Substitutions in a minibinder against a bacterial transcriptional repressor

The target was a bacterial transcriptional repressor, or possibly one domain of it.

Target sequence: MTIEEKLVTALREKGMKITPQRRFIFQALEQKVDCHPTAEDIYSTVCQTLPDMSLTTVYNTLRELVGMGLLRQVDLGEGMTRFDPNTTTHHHLLCAKCGRLEDIYRQFRNISLPPDEAKGFIITNHQVIFEGICPDCQN

Starting minibinder: DRTHVFLFLRLEDDPRGRTVKILVILTRRDGRYHPRAETPDGSPATASVRWDRRRNEVRITARHQGRIARVIAPLTSNPFLRVRGRLRPAGASQ

Computed backbone of the complex, before any changes:
Amino acid sequence: MTIEEKLVTALREKGMKITPQRRFIFQALEQKVDCHPTAEDIYSTVCQTLPDMSLTTVYNTLRELVGMGLLRQVDLGEGMTRFDPNTTTHHHLLCAKCGRLEDIYRQFRNISLPPDEAKGFIITNHQVIFEGICPDCQN
Amino acid sequence: DRTHVFLFLRLEDDPRGRTVKILVILTRRDGRYHPRAETPDGSPATASVRWDRRRNEVRITARHQGRIARVIAPLTSNPFLRVRGRLRPAGASQ
């Protein structure tokens, strides 16, 4: 089942409309599945086939998918939010020089924050990002 | 078709690096570029443009919530341009 088909099915199960604008966004997410695209990357892809696409529609659609658990949001700081249609638990490897982002699907067991380090927070999630230098940036 | 140029402006508006995003879309008609602006949240923004034909650059003034950004972007074969800049209060220079 493609990413587009999964997203359409999930929205229909919640009684939501599948507009042409949403379909093109889902197709762009499918095309860019290995790239961890930004909202701007999705917009650029869609407007080549649907030139009347608004930036607001792209952002709203991506935000809806994240809120429904159908899309993961990966925040790298400085407004560089990337999106990942693969919602299975996984971690990331980031090149500090070029920003290349890779998925890591190996589970790292026993990652927990000791209660005295939580500073009174209720801990709801964690994410592991390994920073390094990719082979292309090592020369 | 190169009748549209899309400038993704990424603008800093305080020392903490808070970022405002504005999309400026230039439509080429009658030998001139005509701008419009969009924001991710749909809040109002406006833009004006001057096209330096000799350098093939566009000079954009974008306005959002009483603040102004001025940016310069060279035009290329890629119609999707990413431009960084700074938002400043509109009346600060008076």

Every structure here was computed, and every change in binding was a prediction rather than a measurement.

Trial 1. The first substitution was K21H, on the binder's second strand. The lysine had formed a salt bridge with target E40 and hydrogen bonds to target Y59 and the backbone of target G79. The variant was a poorer predicted binder, and the starting design remained the incumbent. With histidine, the binder could not be placed on the target with confidence. Histidine is shorter than lysine and mostly uncharged at neutral pH, so it probably could not stand in for a positive group that reached all of those partners at once.

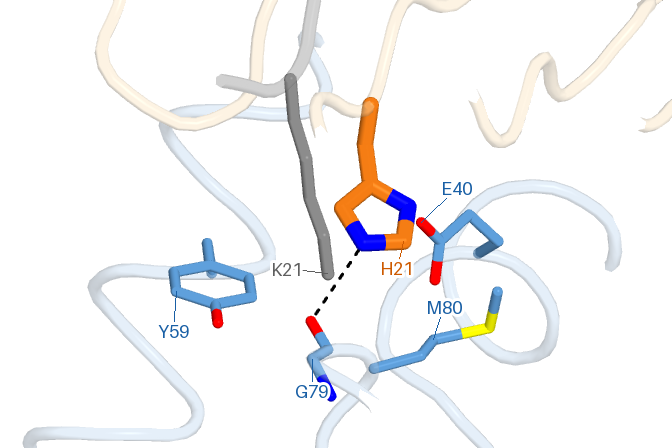
Binder substitution K21H with target E40, Y59, G79 and M80, showing the old side chain in gray, the new one in orange and the target's residues in blue. These views use one predicted model apiece and draw its polar contacts as dashes; the description keeps to bonds found in a majority of the models.

Trial 2. Next came R82F, on the binder's seventh strand, where the arginine had made a salt bridge with D41 in a target helix. This design underperformed in silico by a wide margin and was dropped. No reliable arrangement of the complex emerged. A phenyl ring offers a carboxylate neither charge nor hydrogen bonds, and the likely cost was leaving target D41 beside a greasy group with its partner gone.

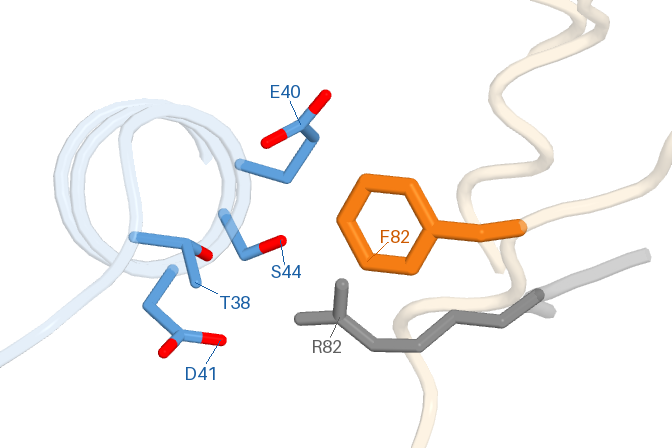
Binder substitution R82F with target T38, E40, D41 and S44.

Trial 3. On the same strand, F80Y added a hydroxyl to a binder ring that had rested against target S44, C47 and Q48. Predicted binding was essentially unchanged, and the incumbent stayed. The tyrosine still lay against S44 and formed a hydrogen bond to its backbone, but the contacts with C47 and Q48 were gone. Elsewhere, binder R10 lost its hydrogen bond to the backbone of target E78. The gain and the losses may have roughly cancelled, which would explain why a new hydrogen bond brought no net benefit.

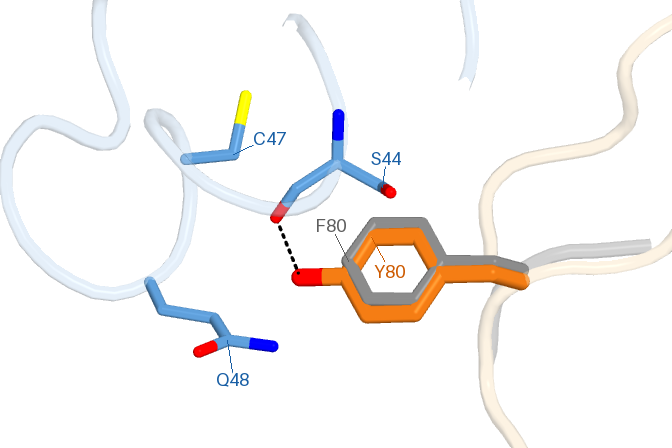
Binder substitution F80Y with target S44, C47 and Q48.

Trial 4. Two substitutions went in together, G42T and R82K. Binder G42, in a loop, had only grazed target T56, while binder R82 had been paired with target D41. The pair was inferior by the score and was not kept. The modelled docking became uncertain, so no new contacts could be read from it. Lysine keeps the positive charge but lacks the reach and the broad hydrogen-bonding head of arginine, and threonine restricts a loop that glycine leaves flexible. Either could have been responsible, because neither was tried alone.

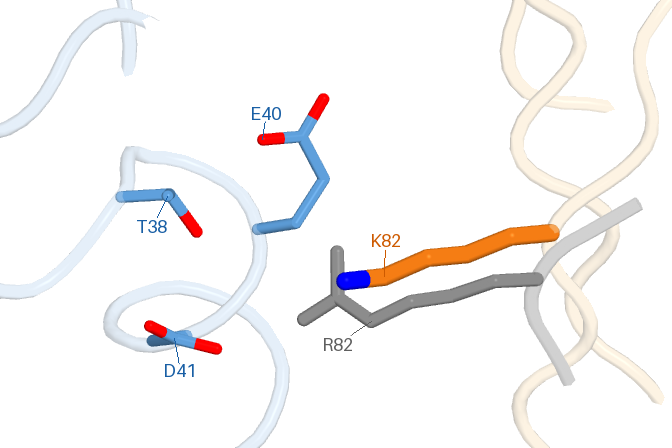
Binder substitution R82K with target T38, E40 and D41.

Trial 5. V49A and T61I changed the binder's fourth and fifth strands, at positions that had made no lasting contact with the target. The result was a better predicted binder, and it became the incumbent with both substitutions carried forward. Neither new residue settled against the target, so the contacts did not explain the gain. One possibility was that a smaller side chain on one strand and a more hydrophobic one on the other suited the binder's own fold. The credit could not be divided between them.

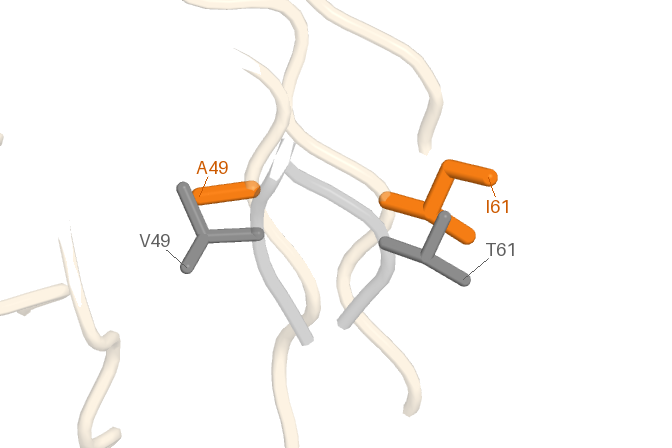
Binder substitutions V49A and T61I, with no target residue near enough to be drawn.

Trial 6. I25Y placed a large aromatic side chain on the binder's second strand, where the isoleucine had just brushed target Y43. By the score, the variant was far inferior to the incumbent, which was retained. The prediction no longer gave a trustworthy complex. Tyrosine may have been too bulky for a spot near target Y43, a residue already covered by binder F6, F8 and L23, or it may have disturbed the strand itself. A light contact did not necessarily mean there was room to fill.

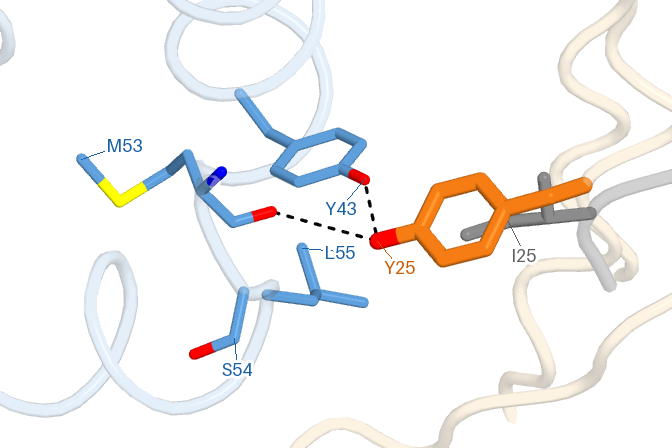
Binder substitution I25Y with target Y43, M53, S54 and L55.

Trial 7. K21D and L23I were made together on the second strand. Binder K21 had linked target E40, Y59 and G79, and binder L23 had nestled against target Y43 and L55. The combination was a much poorer predicted binder and was discarded. Its position on the target could not be resolved with any assurance. Aspartate put a short, negative side chain where the lysine had met a glutamate, so repulsion was a plausible cause, in keeping with the setback when histidine replaced that lysine. Isoleucine branches closer to the backbone than leucine and might also have fitted less well, but its effect was not isolated.

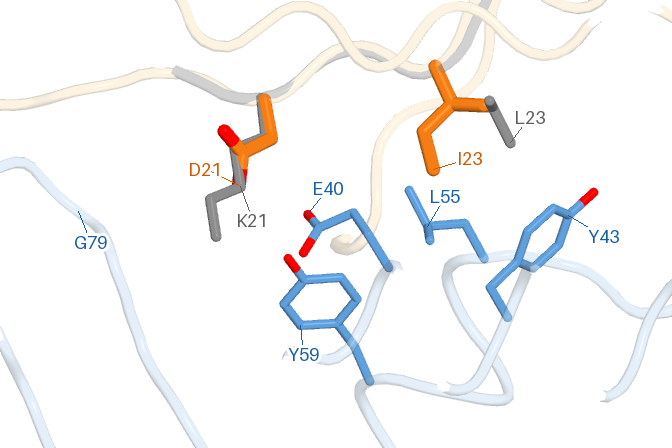
Binder substitutions K21D and L23I, with the variant laid onto the earlier design's pose beside target E40, Y43, L55, Y59 and G79.

Trial 8. On the binder's third strand, E38W replaced a glutamate that had lain against target S54 and hydrogen-bonded to the backbone of target L55. It badly underperformed the incumbent in silico and went no further. No dependable binding mode was found. Backbone NH groups near the start of a helix, where target L55 sat, often welcome a carboxylate as an acceptor. Tryptophan could not play that part, and its bulk may also have held the two surfaces apart.

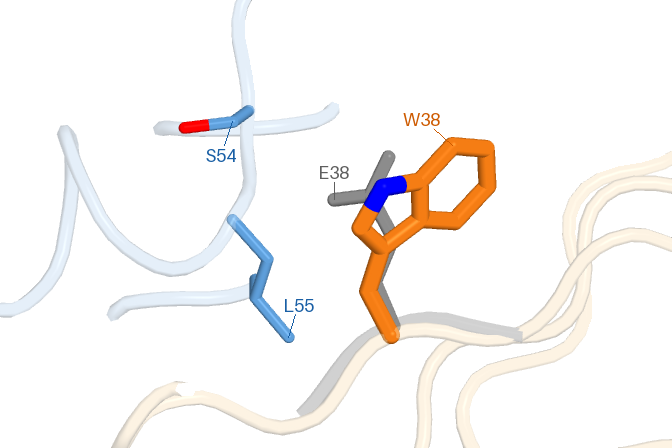
Binder substitution E38W, with the variant laid onto the earlier design's pose beside target S54 and L55.

Trial 9. T19I exchanged a polar side chain for a hydrophobic one on the binder's second strand. The threonine had hydrogen-bonded to the backbone of target E78 and leaned on target G79, both in a loop. The variant proved superior by the score and took over as the incumbent. The isoleucine made only slight contact with E78, and the hydrogen bond was gone, so the contacts alone did not account for the improvement. Isoleucine favors strands and may have steadied this one, while a hydrogen bond exposed to water may have been worth little.

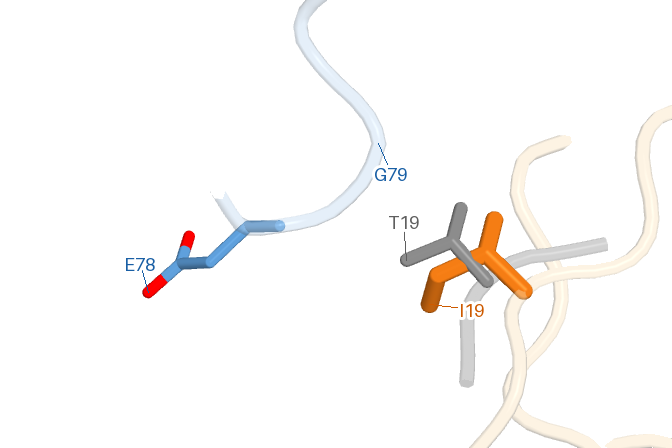
Binder substitution T19I with target E78 and G79.

Trial 10. T3V, on the binder's first strand, swapped a hydroxyl for a methyl group at a position with no persistent target contact. This design outperformed the incumbent in silico and replaced it. The valine did not engage the target either, but contacts shifted farther along the strand. Binder H4 came against target Y43, binder F6 gained target E40 while losing C47, and binder F8 left target Y43. Binder R10 traded its hydrogen bond to the backbone of target E78 for a salt bridge with that residue. The benefit was therefore probably indirect, perhaps through a different seating of the first strand.

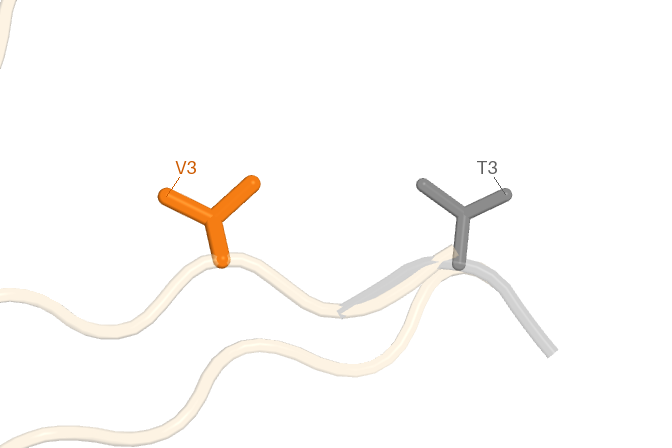
Binder substitution T3V, with the old binder laid onto the new pose and no target residue close enough to be drawn.

Trial 11. R28P introduced a proline into the binder's second strand, in place of an arginine that had no regular partner on the target. The variant was level with the incumbent by the score and was not adopted. The proline likewise stayed clear of the target. Proline lacks a backbone NH and often disrupts strands, but this position apparently tolerated it in the model.

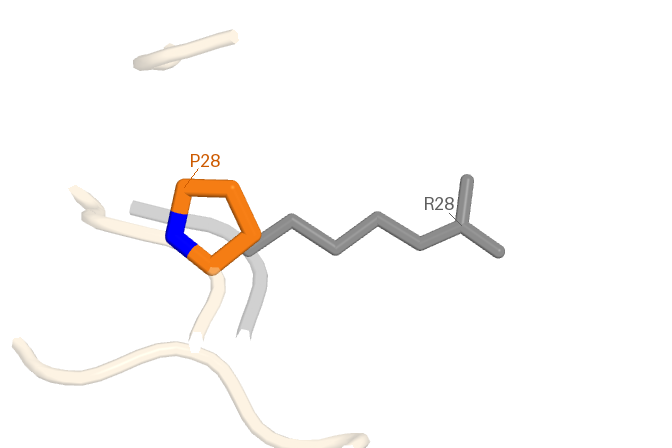
Binder substitution R28P, with no target residue within drawing range.

Trial 12. A69G removed a methyl group from the binder's sixth strand, where the alanine had made no steady contact with the target. It was neither a better nor a poorer predicted binder to any clear degree, so the incumbent stood. Glycine made no such contact either, and any added backbone flexibility seemed to matter little here.

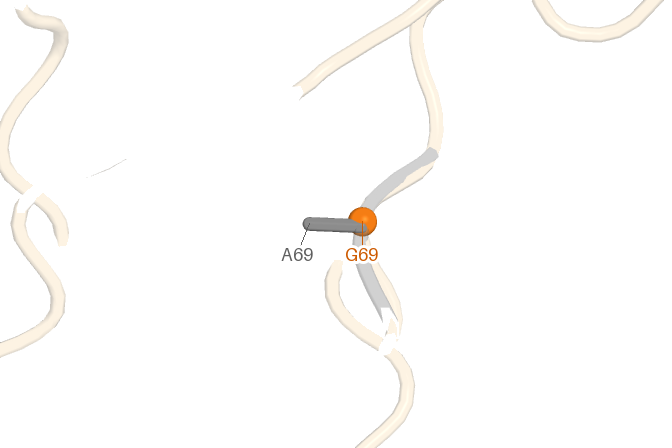
Binder substitution A69G, with no target residue nearby to be shown.

Trial 13. A69G was then paired with I68T, its neighbor on the sixth strand. Neither original residue had held on to the target. In silico, the pair performed about as well as the incumbent, and neither substitution was carried forward. Both new residues also remained outside the interface. Since A69G had been neutral alone, making binder position 68 more polar appeared to have little effect as well.

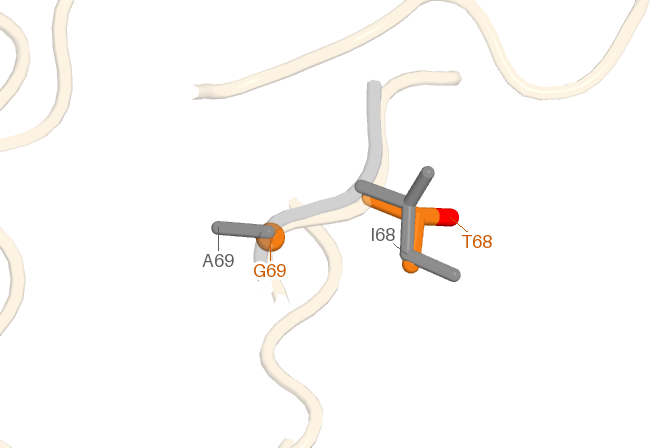
Binder substitutions I68T and A69G, with no target residue close enough to be drawn.

Trial 14. E57V removed a negative charge from the binder's fifth strand, at a glutamate with no stable target contact. Predicted binding hardly moved, and the incumbent was kept. The valine found no partner on the target. Valine generally suits a strand, but that preference was evidently not enough to help at this position.

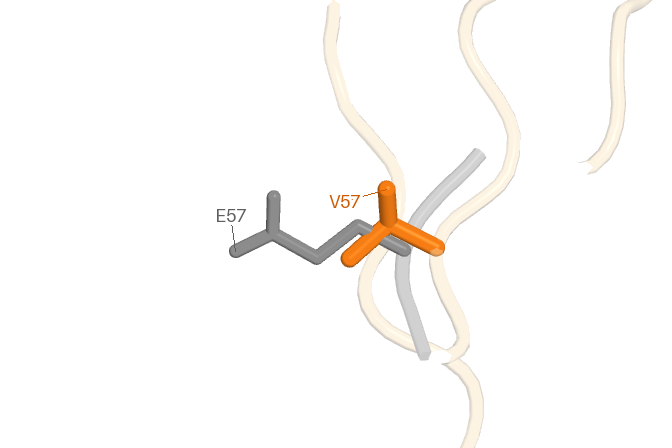
Binder substitution E57V, with no target residue near enough to appear.

Trial 15. Q65R added a positive charge to a binder loop, where the glutamine had formed no lasting contact with the target. The score was about the same as the incumbent's, and the substitution was left behind. The arginine made no lasting contact either. Although the target offered acidic residues at the binding site, this added charge was presumably too far from them to be useful.

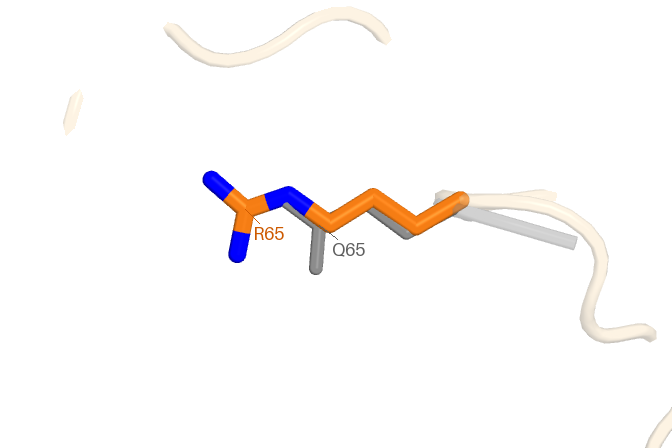
Binder substitution Q65R, with no target residue in range to be drawn.

Trial 16. E57V and Q65R were combined, making the binder more positive through a strand position and a loop position that had both been free of steady target contacts. The double variant roughly matched the incumbent in silico and did not displace it. Neither new side chain joined the interface. Taken with the single substitutions, this suggested that charge changes at these outlying positions counted for little, alone or together.

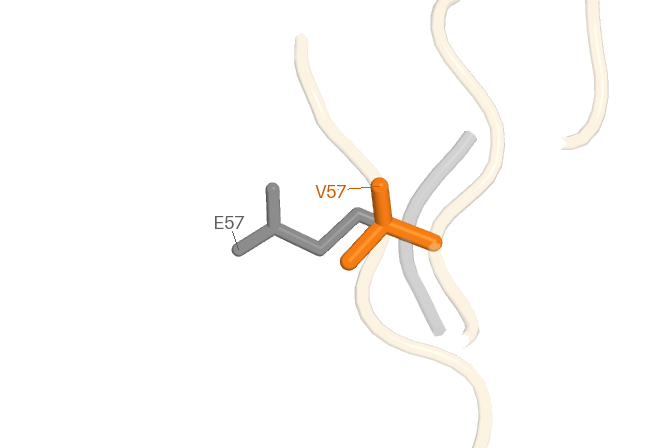
Binder substitution E57V, one of the pair, with no target residue close enough to be shown.

The best design overall was the incumbent from trial 10, carrying T3V, T19I, V49A and T61I. It was a far better predicted binder than the starting design, and its interface was modelled with confidence.

Final minibinder: DRVHVFLFLRLEDDPRGRIVKILVILTRRDGRYHPRAETPDGSPATASARWDRRRNEVRIIARHQGRIARVIAPLTSNPFLRVRGRLRPAGASQ

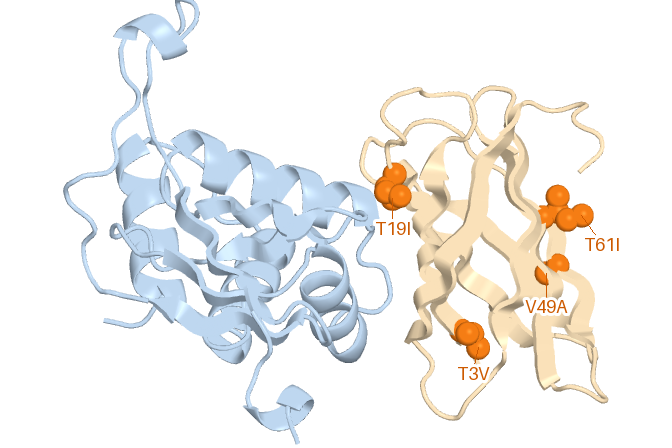
The whole final complex, with the target in pale blue, the binder in pale orange and the side chains that differ from the start as orange spheres.

The predictions favored a binder that met this target's acidic residues with long, positive side chains. Binder K21 paired with target E40 while also bonding to Y59 and G79, and binder R82 paired with target D41. Every variant that replaced either lost ground, though some carried a second substitution. At the target's E78 loop, binder R10 supplied a salt bridge and R84 a hydrogen bond to the backbone, while I19 lay against E78 and G79. Binder E38 provided an acceptor for the backbone of target L55, and the backbone of binder T39 bonded to target T56.

Around these polar links, the modelled interface relied on rings and hydrophobic side chains. Binder H4, F6 and L23 covered target Y43, with F6 and F8 alongside target E40. Binder L23 and P40 met target L55, and P40 also met Y59. Binder F80 rested on target S44 and C47, and tyrosine served about equally well there. Several of these residues were never varied, so their roles were inferred from the model alone.

The predictions argued against giving up the positive charge at binder position 21 or 82, and against tyrosine at 25 or tryptophan at 38. They were indifferent to the changes tried at binder positions 28, 57, 65, 68 and 69. What they favored was keeping the charged anchors intact while making modest, mostly more hydrophobic substitutions in the binder's strands, at the edge of the interface or away from it.